The surface this nanobody covers on its target, a PX domain-containing protein from jawed vertebrates, has two main parts: a loop carrying leucine, proline and aromatic side chains, and a helix whose acidic and polar residues give way to a phenylalanine.

Target sequence: MSKQLAGELARFYTVTEPQRHPQGYTVYKVTARIVSRRNPEEVQEIVVWKRYSDFKKLHKDLWQIHKNVYKHTELFPPFAKAIVFGRFDESVIKERRQCAEDLLQFSANIPALYKSKQFEDFFKVR

Starting nanobody: EVQLVESGGGLVQPGGSLTLSCAASGFTFSTSLMAWYRQAPGKKRELVAGIYSSGTSIYDDSVKGRFTISRDNAKNSVYLQMNSLRAEDTAVYYCARIVFISDGSYSDVWGQGTLVTVSS

Predicted complex (target, then binder):
């Protein structure tokens, strides 16, 4: 059932709007748009705000799933290197945004990833 | 119908340069993971470079610093700039769209390949 339903939905993820949090870190707007292929006007949109460390944890969790399910792991998205200096530098923020978006968009086409508890919990808003 | 058409291969001397092109059609290119692979005679097909929808690129260590992958979403095209070519770069080069499926398998679409020969 879920494999057939996965083929009927298109999932799009963007990471935008980096903002400085008062506690000294950057938060990013994560937008998930889930579109029915049969009825494209039916769109579900979820917005959460996440910091880079949230993506770092998600990346680690999704890597463990991916490597255990697939033998072709060479294209799993790279994670941005830890940076001691210039973490508020515009270029660092841009690189981190791109890595975060790549991770989410890569996962969008892989039900073992986007249906995982770890991925679903990432988008839960309380 | 998904199609990938490679071009730009040829005979080149060591130290020379070539640009490979891949024209894509039949799928949403702008959100796809695209890659170049190569296969030398008697060897397995191996990853050369990959490019994500954002433009982030990854490279096999053997080509890092010499090859550059790029994409043009307006032209639905992927490119591989190959500089400082060596004899070991001789291979058929394939453009690929990479898709992973939930049952642990994957579906990939390959072009027909373009031959690069690096020889004196």
């Amino acid at each position: 059932m879920s494999k057939q339903l996965a083929g009927e939905l298109a999932r799009f993820y963007t990471v935008t709007e980096p903002q400085r949090h008062p506690q000294g870190y950057t938060v990013y707007k994560v937008t998930a748009r889930i579109v029915s292929r049969r009825n494209p006007e039916e769109v579900q949109e979820i917005v959460v705000w996440k910091r880079y460390s949230d993506f770092k944890k998600l990346h680690k969790d999704l890597w463990q799933i991916h490597k255990n399910v697939y033998k072709h792991t060479e294209l799993f998205p790279p994670f941005a290197k830890a940076i001691v200096f210039g973490r508020f530098d515009e270029s660092v923020i841009k690189e981190r945004r791109q890595c975060a978006e790549d991770l989410l968009q890569f996962s969008a086409n892989i039900p073992a990833l986007y249906k995982s508890k770890q991925f679903e919990d990432f988008f839960k808003v309380r | 119908e998904v199609q990938l058409v490679e071009s730009g291969g040829g005979l080149v001397q060591p130290g020379g340069s070539l640009t490979l092109s891949c024209a894509a059609s039949g799928f949403t290119f702008s959100t796809s993971l695209m890659a170049w692979y190569r296969q030398a005679p008697g060897k397995k097909r191996e990853l050369v470079a990959g490019i994500y929808s954002s433009g982030t690129s990854i490279y096999d260590d053997s080509v890092k610093g010499r090859f550059t992958i790029s994409r043009d979403n307006a032209k639905n095209s992927v490119y591989l700039q190959m500089n400082s070519l060596r004899a070991e770069d001789t291979a058929v080069y394939y453009c690929a769209r990479i898709v992973f499926i939930s049952d642990g398998s994957y579906s990939d679409v390959w072009g027909q390949g373009t031959l690069v020969t690096v020889s004196s």

Numbering is sequential along each chain and follows no antibody scheme. Every structure and every change in binding here is computed, not measured.

At the start, the binder's CDR2 spans target Leu75, Pro77 and Pro78 in the loop and Asp102 in the helix. CDR3 places Phe100 among target His66, Tyr70, Phe106 and Ile110. Each round mutates the best design so far, the incumbent.

Round 1 puts phenylalanine in place of Tyr52 in CDR2; predicted binding is preserved. Losing the hydroxyl removes hydrogen bonds to the backbone of target Leu75 and Phe76, but the ring still rests on Pro77. Those bonds therefore seem dispensable. With no clear gain, the starting design stays.

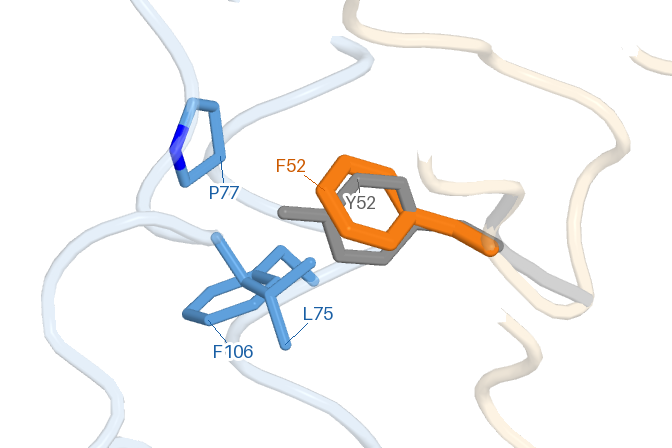
Phenylalanine (orange) in place of Tyr52 (gray, overlaid on the new pose), with target Leu75, Pro77 and Phe106 in blue. These views use one predicted model apiece and draw its polar contacts as dashes; a bond that most other predictions lack is treated as absent in the text.

In round 2, valine in place of Ile58 in CDR2 leaves the modelled complex about as stable. Isoleucine lies against target Leu75 and Pro78, which valine, a carbon shorter, only grazes. New contacts elsewhere with target His72 may compensate. Ile58 is retained.

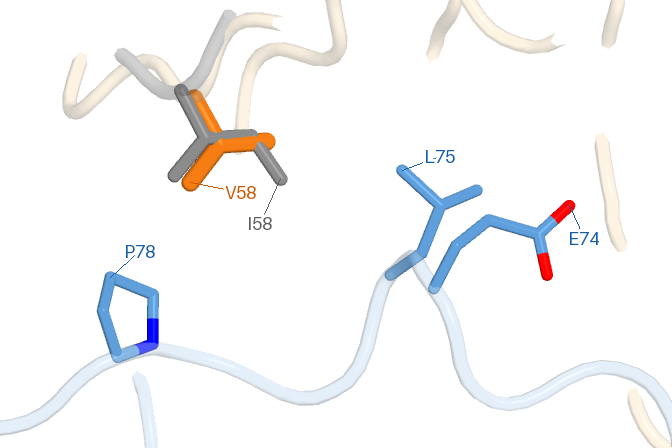
Valine in place of Ile58, beside target Glu74, Leu75 and Pro78.

For round 3, consider glutamate in place of Ala35 in CDR1 and tryptophan in place of Tyr52. Predicted affinity falls sharply, and the pair is dropped. No reliable pose emerges. A charge where alanine made no steady contact, or a larger ring against the target loop, could be responsible.

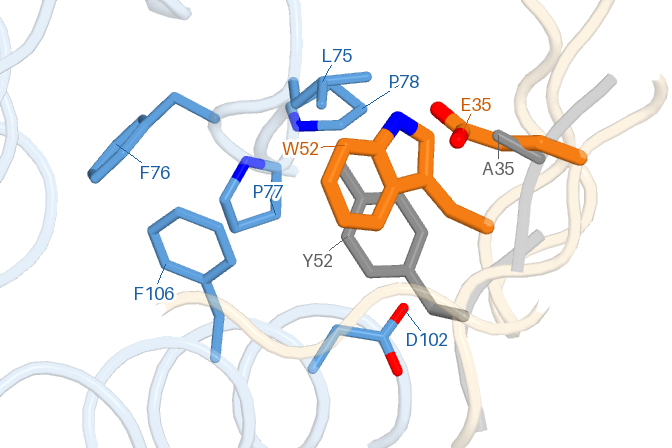
Tryptophan in place of Tyr52 and glutamate in place of Ala35, with target Leu75 to Pro78, Asp102 and Phe106.

If the binder acquires arginine in place of Ser53 and alanine in place of Ser57, as in round 4, the complex is expected to be more stable. Within CDR2, Ser53 only brushes target Asp102 and Gln105, whereas the longer arginine lies along Gln105. Position 57 makes no steady contact before or after, while framework Tyr37 gains a hydrogen bond to target His72. Arginine's reach plausibly helps, though neither mutation is tested alone. Both enter the new incumbent.

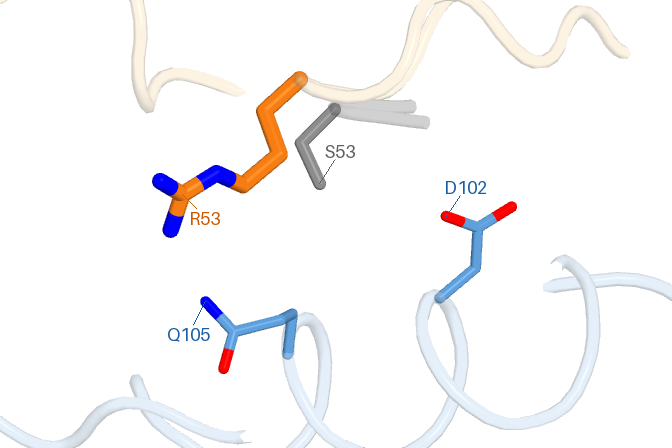
Arginine in place of Ser53, with target Asp102 and Gln105.

Round 5 puts isoleucine in place of Tyr52; computed binding is diminished. Isoleucine touches target Asp102 but gives up the packing on Pro77 and the hydrogen bond to the Leu75 backbone. Since phenylalanine is tolerated, the likelier loss is the flat ring, a good partner for proline. Tyr52 stays.

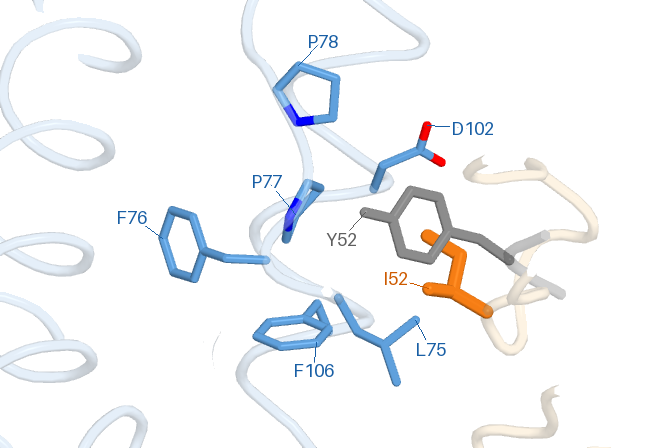
Isoleucine in place of Tyr52, with target Leu75 to Pro78, Asp102 and Phe106.

In round 6, proline in place of Gly50 in CDR2 and phenylalanine in place of Ser105 in CDR3 greatly destabilize the predicted complex. The original small residues skim target Leu75 and Tyr70, respectively. Proline may distort the backbone, or phenylalanine may crowd the interface, but there is no dependable pose to decide. Neither is kept.

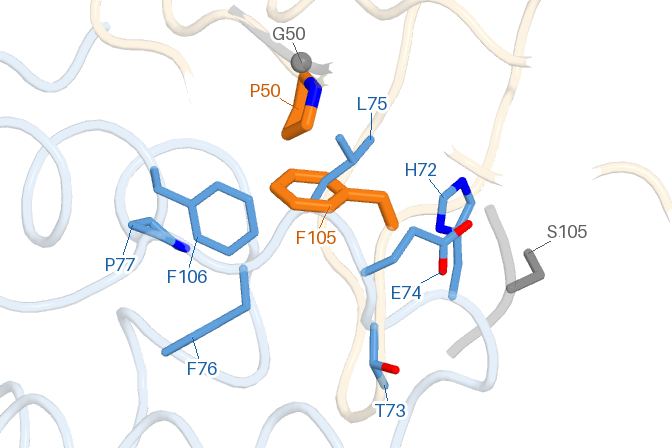
Proline in place of Gly50 and phenylalanine in place of Ser105, overlaid on the earlier pose, with target His72 to Pro77 and Phe106.

Round 7 considers tyrosine in place of Ser54 in CDR2 with alanine in place of Ile58. Expected affinity is much lower, so the incumbent stands. The mutations remove a serine that hydrogen-bonds to target Gln98 and Asp102, and most of a side chain covering Leu75 and Pro78. The variant cannot be placed with confidence; crowding at the helix and lost packing at the loop are both possible.

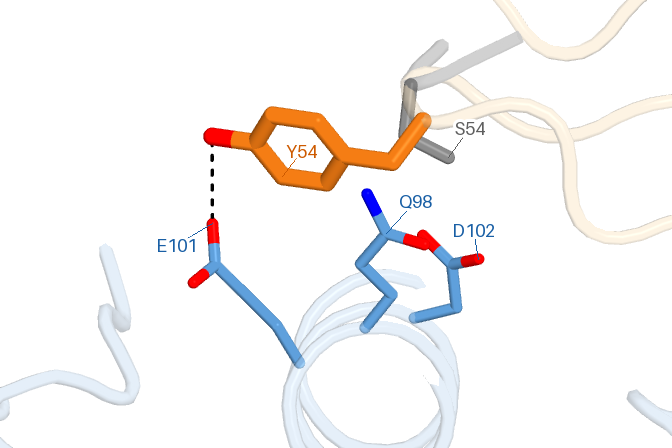
Tyrosine in place of Ser54, with target Gln98, Glu101 and Asp102.

Given glutamate in place of Tyr52 and valine in place of Ile98 in CDR3, the complex in round 8 is predicted to be far less stable. Its pose is uncertain. Glutamate trades the ring on target Pro77 for a charge that Asp102 might repel, and valine shortens a side chain touching target His72 and Leu75. Both are discarded.

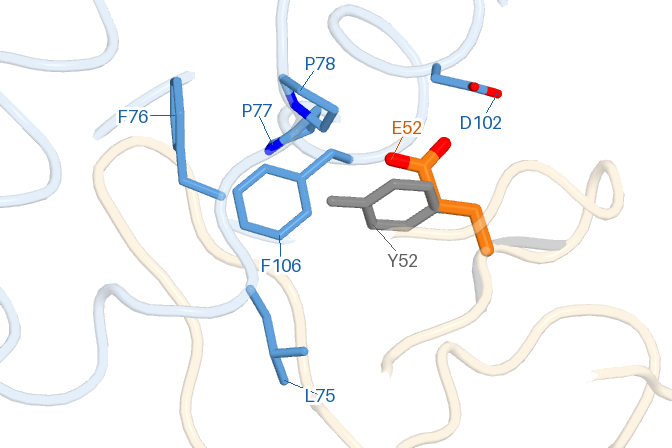
Glutamate in place of Tyr52, overlaid on the earlier pose, with target Leu75 to Pro78, Asp102 and Phe106.

Round 9 brings arginine in place of Thr56 in CDR2 and tyrosine in place of Ser102 in CDR3; modelled binding is about the same. Threonine hydrogen-bonds to target Asp102. Arginine forms salt bridges with both Glu101 and Asp102, but also approaches the target's positive Arg97. Tyrosine keeps the contact with target Pro111 and adds Lys115, while binder Arg53 loses its packing on target Gln105. Gains and costs appear to cancel, and the incumbent remains.

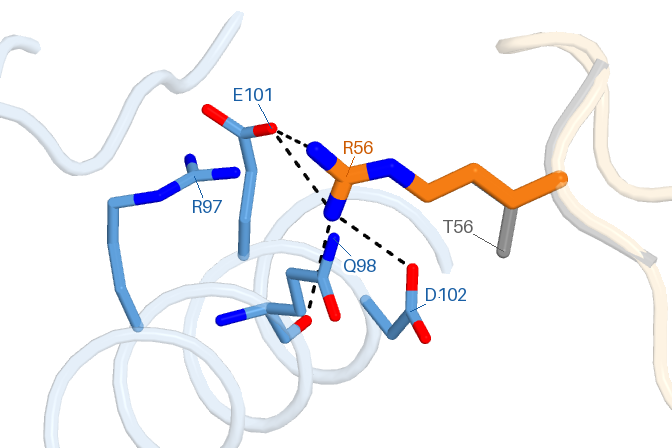
Arginine in place of Thr56, with the old binder overlaid on the new pose, near target Arg97, Gln98, Glu101 and Asp102.

In round 10, leucine in place of both Ile58 and Phe100 strongly destabilizes the computed complex. Leu58 still meets target Leu75 and Pro78. Leu100, however, keeps only target Phe106, losing His66, Tyr70, His72 and Ile110. This suggests that the broad ring is needed to span the patch, although a cost from Leu58 cannot be excluded. The pair is rejected.

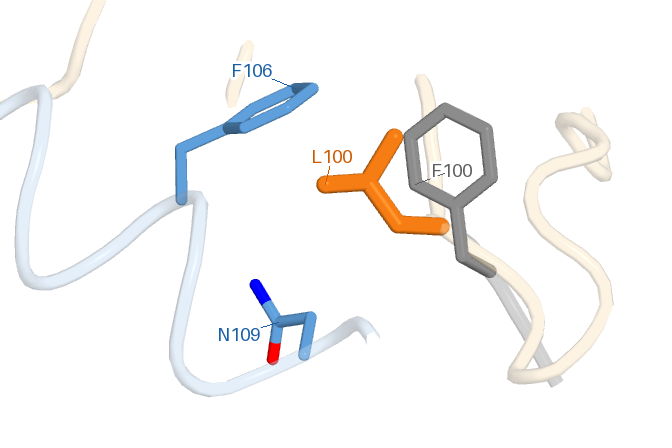
Leucine in place of Phe100, with the old binder overlaid on the new pose, near target Phe106 and Asn109.

For round 11, take tyrosine in place of Ala35 and valine in place of Gly104 in CDR3. Predicted affinity drops far below that of the incumbent, which stays. Ala35 lies just within reach of target Leu75, and Gly104 of target Val69 and Tyr70. Either site may lack room for its new side chain, but no trustworthy pose shows this.

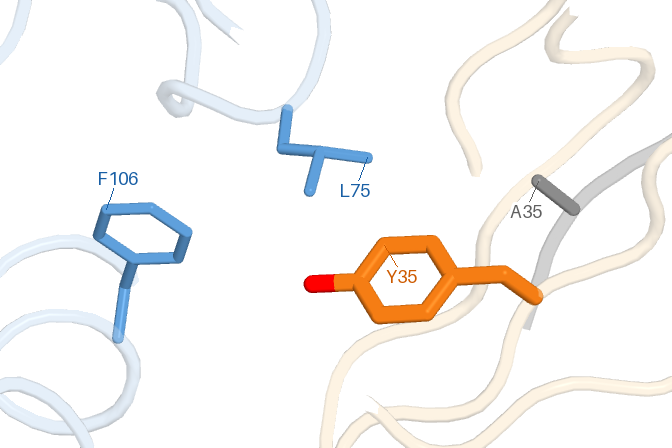
Tyrosine in place of Ala35, with target Leu75 and Phe106.

Assuming phenylalanine in place of Ile58, as in round 12, the complex is expected to be much less stable. No convincing pose is found, and the mutation is dropped. Because valine is tolerated here, the space over target Leu75 and Pro78 seems to suit a compact aliphatic group better than a bulky ring.

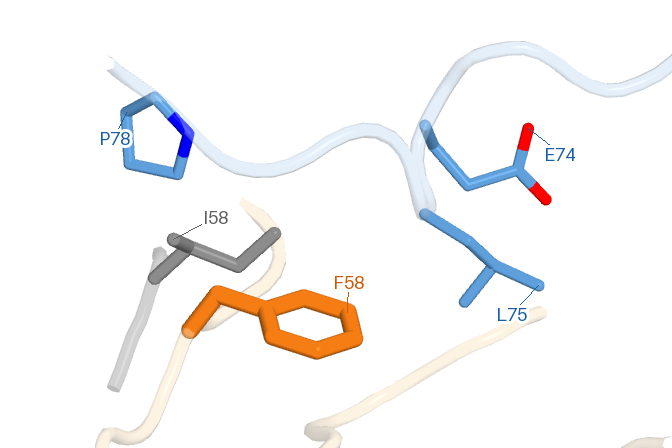
Phenylalanine in place of Ile58, beside target Glu74, Leu75 and Pro78.

Round 13 puts threonine in place of Ile58 and lysine in place of Gly104; predicted binding is diminished. The pose shifts, with threonine touching target Pro78 but no longer Leu75. Lys104 gains a backbone hydrogen bond to target Tyr70, while binder Tyr37 loses its bonds to target His72 and Glu74. Poorer hydrophobic cover of Leu75 may contribute. Neither mutation is carried forward.

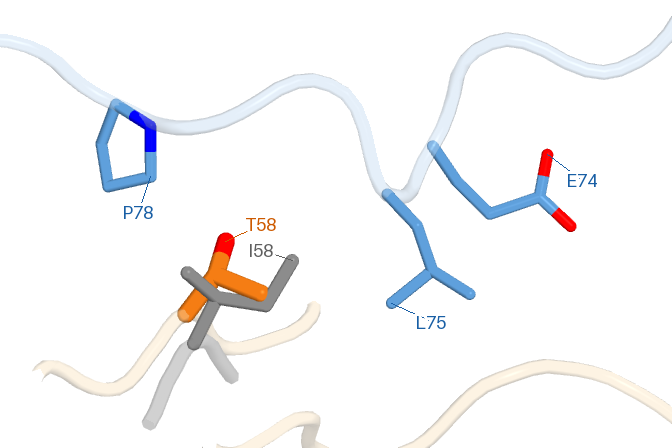
Threonine in place of Ile58, beside target Glu74, Leu75 and Pro78.

In round 14, phenylalanine in place of Tyr52 with alanine in place of Ser54 stabilizes the modelled complex, giving a new incumbent. The pose shifts, and Phe52 rests on target Pro77 and Asp102. Where serine bonded to target Gln98 and Asp102 through its hydroxyl, alanine does so through its backbone and also nestles against Gln98 and Glu101. Binder Gly55 and Thr56 add hydrogen bonds to the same helix.

A smaller side chain may let the CDR2 backbone settle around the target's aspartate. Phenylalanine alone is neutral in round 1, which points to alanine or the combination, though that comparison uses an earlier design.

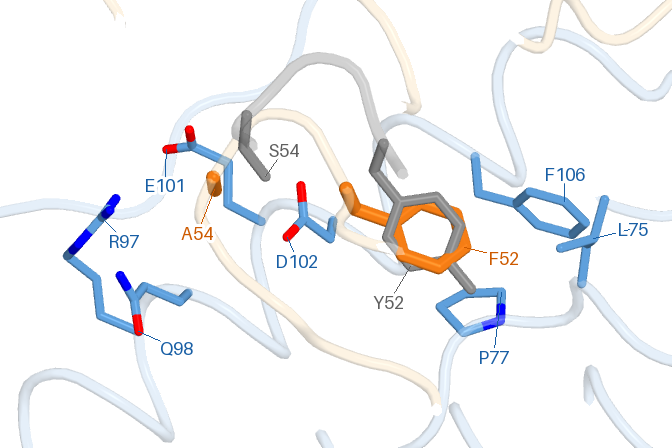
Phenylalanine in place of Tyr52 and alanine in place of Ser54, with target residues including Pro77, Gln98, Glu101 and Asp102.

For round 15, consider serine in place of Ala54 and lysine in place of Ser107 in CDR3. Computed affinity is greatly lowered. Serine bonds to target Asp102, but the backbone hydrogen bonds from binder positions 54 to 56 disappear. Position 107 has no steady contact either way. This supports a role for alanine, although lysine could act indirectly. The incumbent holds.

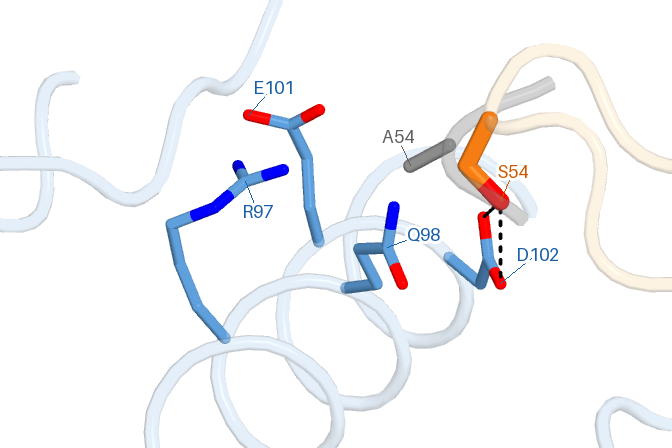
Serine in place of Ala54, with target Arg97, Gln98, Glu101 and Asp102.

With proline in place of Asp108 in CDR3, the complex in round 16 is predicted to be far more stable. Neither residue steadily touches the target, so direct contacts do not explain the gain. Elsewhere, binder Phe100 picks up target Ile110 and the backbone of binder Asp103 bonds to target Tyr70, while some packing on target Leu75 and Pro111 is lost. Proline may stiffen CDR3 in a favorable shape. This variant becomes the incumbent.

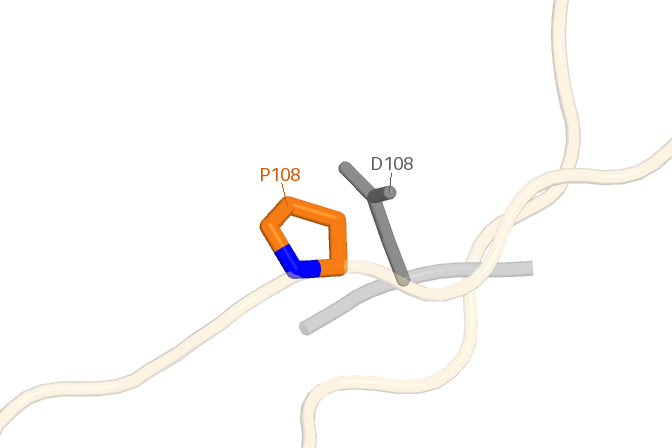
Proline in place of Asp108, with no target residue near enough to be drawn.

Round 17 puts leucine in place of Phe52 and asparagine in place of Ile98; expected binding is diminished. Leucine keeps target Asp102 but loses Pro77 and Phe106, and the shifted pose breaks some CDR2 backbone bonds to the helix. Asparagine still touches target Leu75, though as a polar partner for a hydrophobic residue. Either change could be costly, and neither is kept.

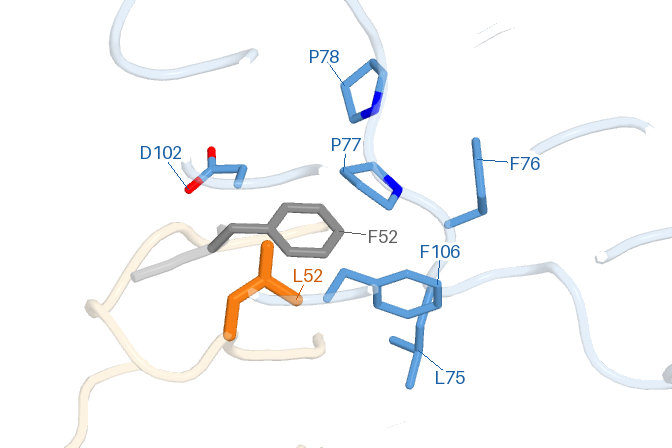
Leucine in place of Phe52, with target Leu75 to Pro78, Asp102 and Phe106.

The best design overall comes from round 16 and is predicted to bind far better than the start. It carries the mutations to Phe52, Arg53, Ala54, Ala57 and Pro108.

Final nanobody: EVQLVESGGGLVQPGGSLTLSCAASGFTFSTSLMAWYRQAPGKKRELVAGIFRAGTAIYDDSVKGRFTISRDNAKNSVYLQMNSLRAEDTAVYYCARIVFISDGSYSPVWGQGTLVTVSS

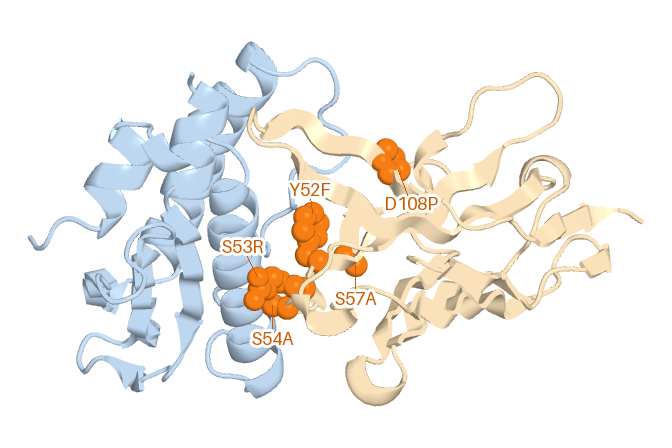
The final complex, with the target in pale blue, the binder in pale orange and the side chains that differ from the start as orange spheres.

Against the target loop, the predictions favor well-fitted hydrophobic side chains: a phenyl ring at binder position 52 on target Pro77, isoleucine or valine at 58 near Leu75 and Pro78, and binder Leu47 and Ile98 also covering Leu75. Against the helix, they favor a small Ala54, with the backbone of binder positions 53 to 56 bonding to target Asp102 and Arg53 reaching target Gln105. In CDR3, they favor an aromatic Phe100 against target Phe106 and Ile110, and proline at binder position 108, outside the contact surface.

They disfavor an aliphatic residue at 52 and a bulky ring at 58. On the weaker evidence of paired mutations, they also discourage shrinking Phe100 or enlarging the small binder residues at 35, 50, 54 and 104, and show no net benefit from salt bridges at 56, where a positive charge also meets target Arg97.